Designing a minibinder against a bacterial DUF4143 domain-containing protein

The target was a bacterial protein containing a DUF4143 domain, and the sequence used may represent just one domain of it. Its site combined helical surfaces with an exposed strand edge. All structures and binding outcomes described here were computed, and none was measured.

Target sequence: MSKETISQYIQLLEKSFVIFRLPPFSRNLRNELSKLRKIYFIDLGIRNALIKNFNPLNLRTDVEAPWENFLIIERMKNNMTGDRYVNSYFWRTHQQQELDYLEEADGRLIAYEFKWRSGTWRPPKAFSAAYPGSSSALIHQENYFEFLELYD

Starting binder sequence: SFMENIRKLFAKYGGLAVILNEEEVEKFSKDLEEIQRKMLKKLEELADEHPEVKEEFLSKVEKLFEIQMQVVQGKITNYEAFKRKKELLSQ

Here is the predicted structure of the unmutated complex.
């Protein structure tokens, strides 16, 4: 086993075993909600399937969770690789209302929803009322390219 | 395999992404540590066949696993973990 082979093996292990931790967003959350954390795991097998072959996913009924996972993880990796200092969060209330992913940078708050297919979406009214200056976007298979900054 | 055990761990707590309170983070951390320990033991046995690189290999794997655990426990940020992993891979 050469040093090159070891480096390649460790690199593969690192790429297959990457965990991200998101805090909840809100300065008005009760202590119990403020202690929740959302933990993501990169599953390299799912990521490689999504990158190589979207067609099998069009035939699946369980695509939404892998799709959300892929988009959030790739977005966070891109922000860190590009040296963008972005605070990432999820949002949840006691009434079980949720937003999958939020970013805060330069005084701006953007809420994201992830769907496999295009459509319309709006954030929960409670979120919009609490953060009226925020913006929102639906990310799907027709516009994810811009979200992940994939060109050519 | 190691990745299969990680998939099972996440499934135990709810799926591909899990929302955990403090007590659940502690339990998740213990389960993750056990998976990491078992993998390190297997990697140590494999590395015995390659003594010239064993120490370097196991040290890097141990450091990688510790960085991942510190993220889970909230001891370092995602960005700090990213930087530490990048430095580790460049050695």
């Amino acid at each position: 086993m050469s040093k090159e082979t070891i480096s390649q093996y460790i690199q593969l292990l690192e790429k297959s075993f990457v965990i991200f931790r998101l805090p909840p967003f809100s300065r008005n959350l009760r202590n119990e909600l403020s202690k929740l954390r959302k933990i993501y795991f990169i599953d390299l097998g799912i990521r490689n399937a999504l990158i190589k072959n979207f067609n099998p996913l069009n035939l699946r009924t369980d695509v939404e969770a892998p799709w959300e996972n892929f988009l959030i993880i790739e977005r966070m990796k891109n922000n860190m690789t590009g040296d963008r200092y972005v605070n990432s969060y999820f949002w949840r209330t006691h009434q079980q209302q949720e937003l999958d992913y939020l970013e805060e940078a330069d005084g701006r708050l953007i809420a994201y929803e992830f769907k496999w297919r295009s459509g319309t979406w709006r954030p929960p009214k409670a979120f919009s009322a609490a953060y009226p200056g925020s913006s929102s976007a639906l990310i799907h298979q027709e516009n994810y390219f811009e979200f992940l900054e994939l060109y050519d | 395999s190691f990745m299969e055990n990680i998939r099972k761990l996440f499934a135990k707590y709810g799926g591909l992404a899990v929302i955990l309170n403090e007590e659940e983070v502690e339990k998740f951390s213990k389960d993750l540590e056990e998976i990491q320990r078992k993998m390190l033991k297997k990697l140590e046995e494999l590395a015995d066949e390659h003594p010239e690189v064993k120490e370097e290999f196991l040290s890097k794997v141990e450091k990688l696993f510790e960085i991942q655990m510190q993220v889970v426990q909230g001891k370092i940020t995602n960005y700090e973990a990213f930087k530490r992993k990048k430095e580790l891979l460049s050695q």

The 91-residue binder had four helices and a short strand, which paired with the target's backbone at R37 and I39. Its first helix lay against target F17 and F41, and its third ran past target I10, L13 and F17. Each step edited the best design so far, called the baseline.

Step 1. The edits were A17L and F82I. Binder A17, in the strand, had touched target Y40, while F82, in the fourth helix, had rested on target M80 and T81. The variant was predicted to bind more weakly and was dropped. Leucine additionally reached target K38 and E68, isoleucine traded target T81 for F20, and binder Y79 lost its hydrogen bond to target D83. Leucine may have crowded its charged neighbours, but the edits' effects could not be separated.

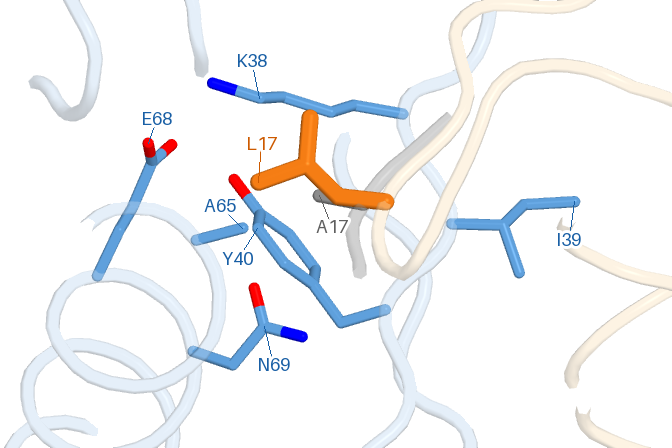
A17L is shown near target K38, Y40 and E68, with the old side chain gray, the new one orange and target residues blue. Throughout, dashed lines are the polar contacts of just the one model drawn; only those that persist from model to model count as bonds in the text.

Step 2. V25I and K85D came together. Binder V25, in the second helix, had only grazed target R21, and K85, in the fourth, had lain against target E14. Predicted affinity increased, and both edits entered the baseline. Isoleucine packed against target R37, and binder V18 gained contact with target I39, which may have reinforced the strand pairing. Aspartate put a negative charge beside target E14, normally unfavorable, so it may simply have been tolerated. Neither edit was tested alone.

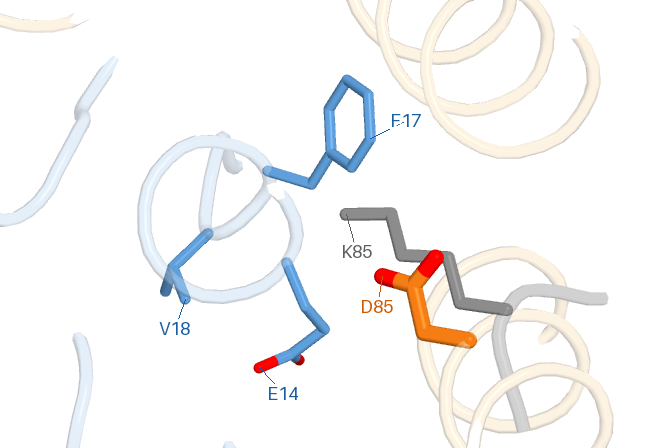
K85D is shown with target E14, F17 and V18.

Step 3. L16S changed a binder loop residue that had touched target A65 and P66 and made a backbone hydrogen bond to target N69. Computed binding stayed about level, so the baseline stood. Serine kept the hydrogen bond but lost the packing, suggesting that the leucine side chain contributed little.

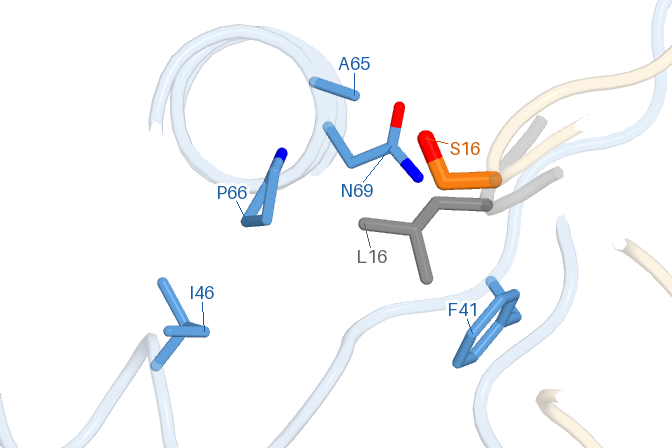
L16S is shown with target A65, P66 and N69.

Step 4. V53T was paired with K60A. Binder V53, in a loop, had contacted target I6, and K60, in the third helix, had contacted target I10. The modelled interface was essentially unchanged, and neither edit was kept. Both new residues only brushed those partners, and binder H50 let go of target M1. These contacts were probably peripheral.

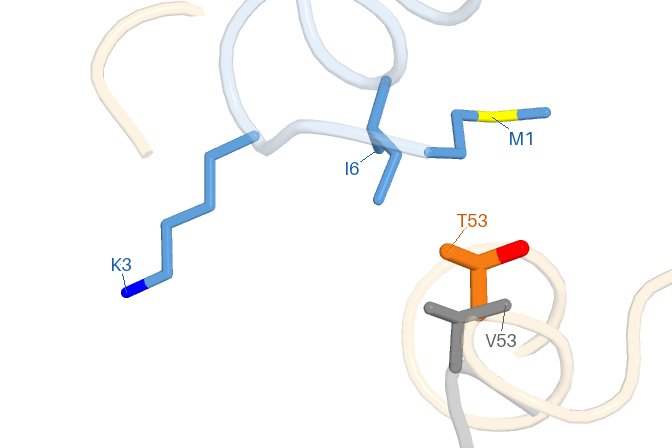
V53T is shown with target M1, K3 and I6.

Step 5. The binder received A17V and L64M. Its A17 had touched target Y40, and L64, in the third helix, had touched target L13 and F17. Predicted affinity hardly moved, leaving the baseline in place. Valine added target K38, methionine exchanged target F17 for E14, and binder L16 lost its hydrogen bond to target N69. Both replacements were nonpolar and may have filled much the same roles.

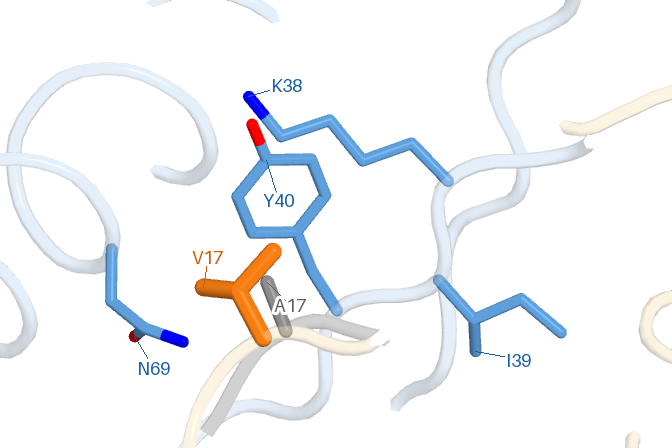
A17V is shown with target K38, I39 and Y40.

Step 6. L16F put an aromatic ring in place of the loop leucine that lay on target A65 and P66. The variant was predicted to bind about as well and was not adopted. Phenylalanine kept those contacts and the backbone bond to target N69, and also reached target F41. Together with the serine result, this suggested that side-chain size mattered little here.

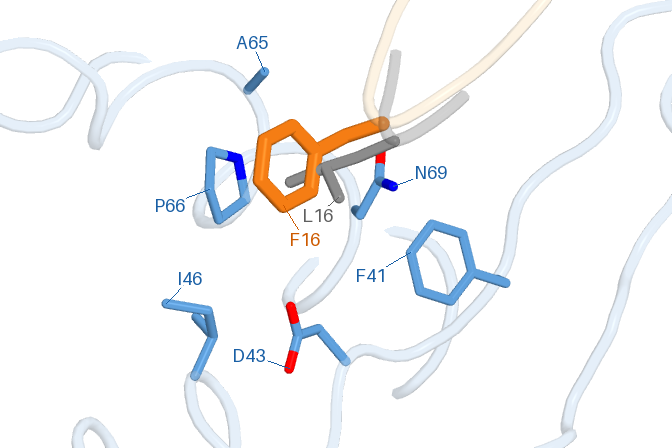
L16F is shown with target F41, A65, P66 and N69.

Step 7. The edits were H50K and Q68F. Binder H50, in a loop, had touched target M1 and hydrogen-bonded to its backbone. Binder Q68, in the third helix, had packed against target F17 and I19 and bonded to the backbone of target S16. Computed binding held steady, and the baseline remained. Lysine found no lasting partner, while phenylalanine covered target F17, V18 and I19. Added packing may have offset the lost hydrogen bonds, which included that of binder Y79 to target D83.

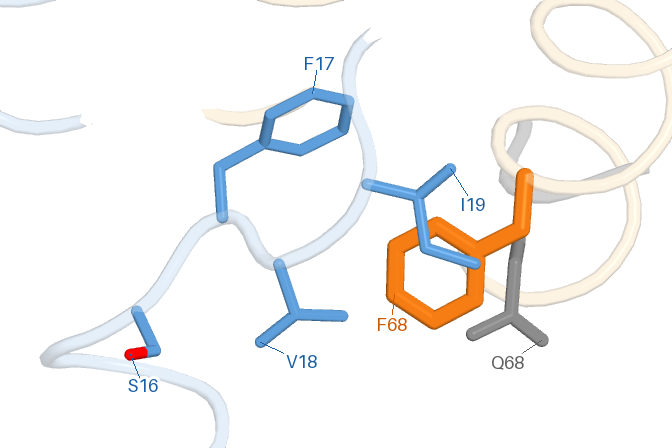
Q68F is shown with target S16, F17, V18 and I19.

Step 8. I6R came with V72A. Binder I6, in the first helix, had sat against target F41, and V72, in the third, had made a backbone hydrogen bond to target R21. The modelled interface deteriorated, and the pair was discarded. Alanine kept its bond, but arginine made no stable contact and the binder shifted. Binder M3 left target F41, binder F10 left target I39, and binder R7 lost its salt bridge to target D43. A charge on this hydrophobic face was the likelier cause, though it was not isolated.

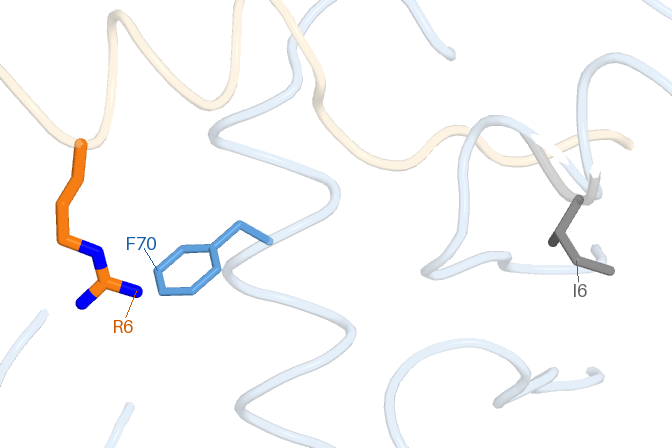
I6R is shown with target F70, with the old binder laid onto the new pose.

Step 9. A47L and F65I were tried together. Binder A47, in the second helix, had scarcely reached target M1, while F65, in the third, had contacted target L13. Predicted affinity decreased sharply, so neither was retained. Leucine now met target I6 and isoleucine met target F17, but binder V18 and V71 lost their packing on target I39 and I19, respectively. The binder's L16 also lost its bond to target N69. Losing the ring, adding bulk at position 47, or both may have disturbed how the helices sat.

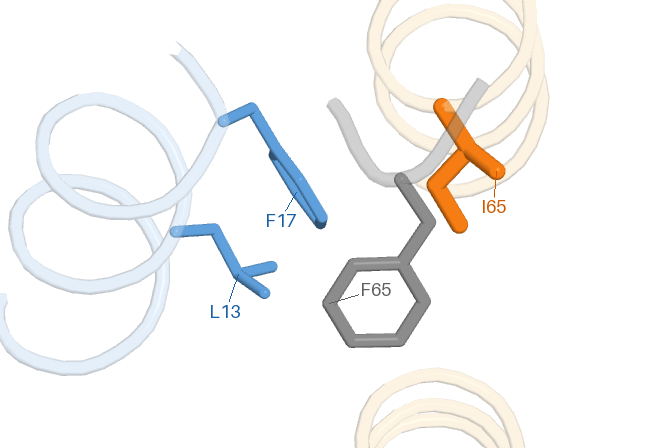
F65I is shown with target L13 and F17.

Step 10. L16I accompanied I25T. Binder L16 had engaged target A65, P66 and N69, and binder I25 had leaned on target R37. Computed binding went down, and the baseline was kept. Isoleucine preserved the loop's contacts, whereas threonine had no persistent partner. Since position 16 had accepted very different residues, losing the contact with target R37 was the more plausible explanation.

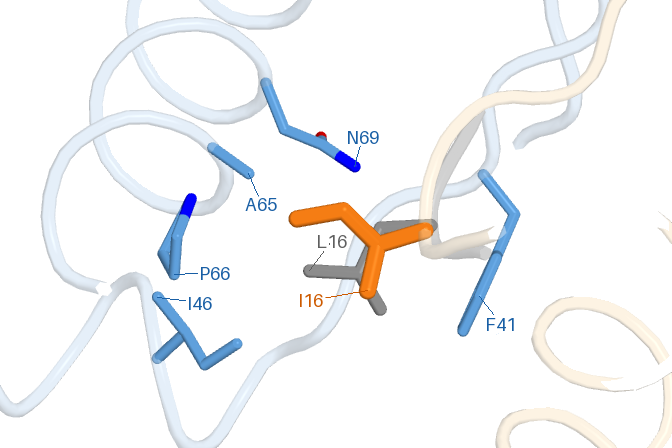
L16I is shown with target A65, P66 and N69.

Step 11. Q68R replaced the third-helix glutamine that touched target F17 and I19 and bonded to the backbone of target S16. This variant was predicted to bind more tightly and became the baseline. Arginine retained the packing and bonded to the backbone of target F17 instead. Its long chain can lie against nonpolar groups while its tip donates hydrogen bonds, which phenylalanine could not do. Better reach than glutamine may have helped, although the contacts changed little.

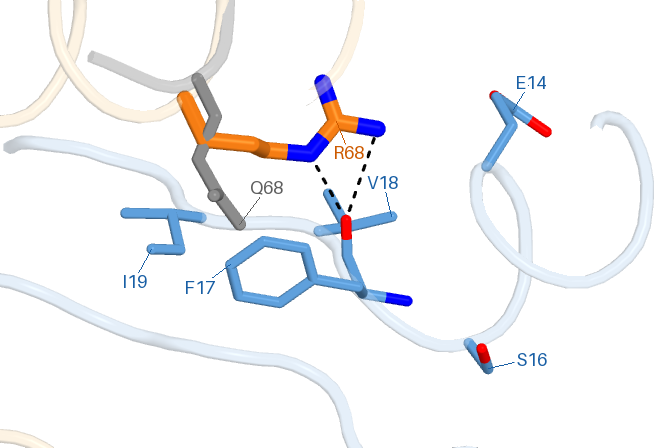
Q68R is shown with target S16, F17 and I19.

Step 12. I25Q made polar the second-helix residue that rested on target R37. Predicted affinity was about the same, and isoleucine stayed. Glutamine still packed there and added hydrogen bonds to target R21 and the backbone of target K35. Reaching target R37, which valine and threonine had not done, seemed to matter more than polarity.

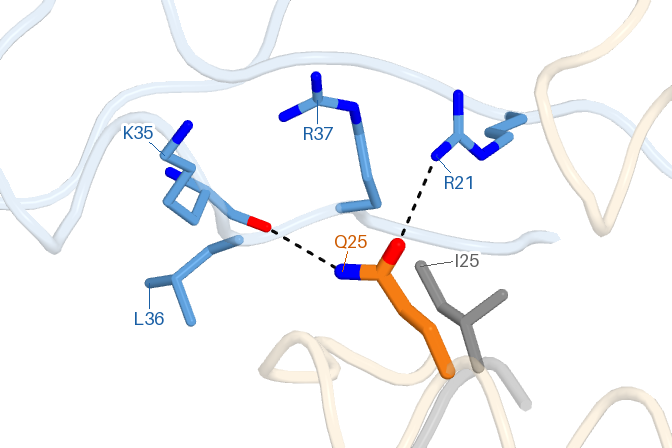
I25Q is shown with target R21, K35 and R37.

Step 13. F65E swapped the third-helix ring lying against target F17 for a carboxylate. Computed binding went down steeply, and the edit was rejected. No reliable bound arrangement emerged, so new contacts could not be read. Burying a charge among nonpolar side chains was probably costly, and the result in step 9 was also consistent with a need for the ring.

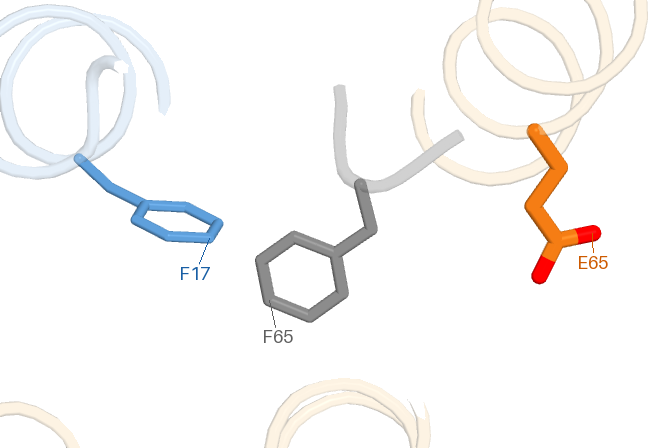
F65E is shown with target F17, with the variant laid onto the earlier design's pose.

Step 14. F82L altered the fourth-helix residue that covered target M80 and T81. The modelled interface neither improved nor deteriorated appreciably, and the baseline stood. Leucine touched target F20, K77 and M80, while binder V61 left target L13 and binder Y79 lost its bond to target D83. This patch apparently did not require an aromatic ring.

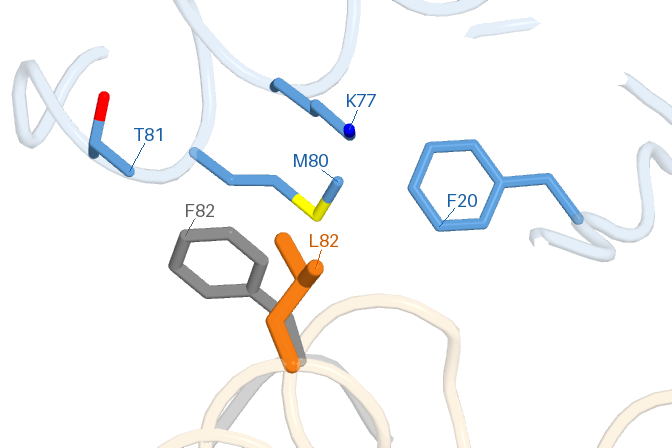
F82L is shown with target F20, K77, M80 and T81.

Step 15. H50F was combined with N78Q. Binder H50 had touched and hydrogen-bonded to target M1. Binder N78, in the fourth helix, had packed against target F20 and M76 and bonded to the backbone of target R21. The variant was predicted to bind more weakly and was set aside. Both replacements kept their packing but lost their hydrogen bonds, and the binder's hold on target T81 and D83 lapsed. Because the bond to target M1 had seemed dispensable in steps 4 and 7, the longer amide at position 78 was the stronger suspect.

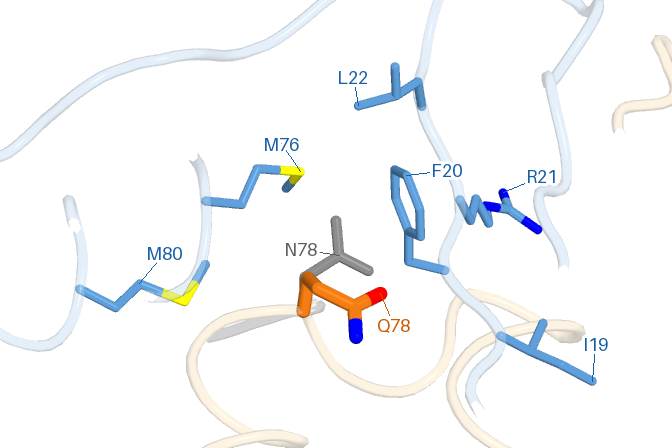
N78Q is shown with target F20, R21 and M76.

The best design came from step 11 and carried V25I, K85D and Q68R. It had a confidently modelled interface and was predicted to bind much more tightly than the starting binder.

Final binder sequence: SFMENIRKLFAKYGGLAVILNEEEIEKFSKDLEEIQRKMLKKLEELADEHPEVKEEFLSKVEKLFEIRMQVVQGKITNYEAFKRDKELLSQ

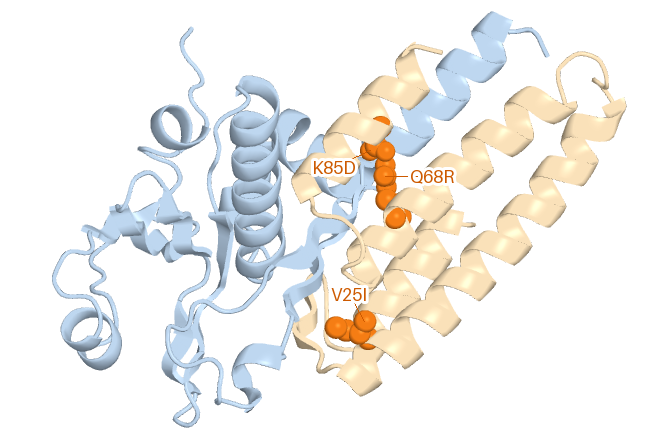
The final complex is shown with the target pale blue, the binder pale orange and the side chains that differ from the start as orange spheres.

Overall, the predictions favored hydrophobic cover for target L13, F17 and F41, notably from binder F65 and probably I6. Backbone pairing of binder V18 and L20 with target I39 and R37 remained in the final model, though those binder residues were never edited. Among the binder's other positions, 68 did best with arginine, 25 with a side chain able to reach target R37, and 78 probably with the short amide of asparagine. Position 82 accepted phenylalanine or leucine, and positions 16, 53 and 60 appeared forgiving. The predictions argued against a negative charge at 65 and, less directly, against a smaller side chain there, arginine at 6 and threonine at 25.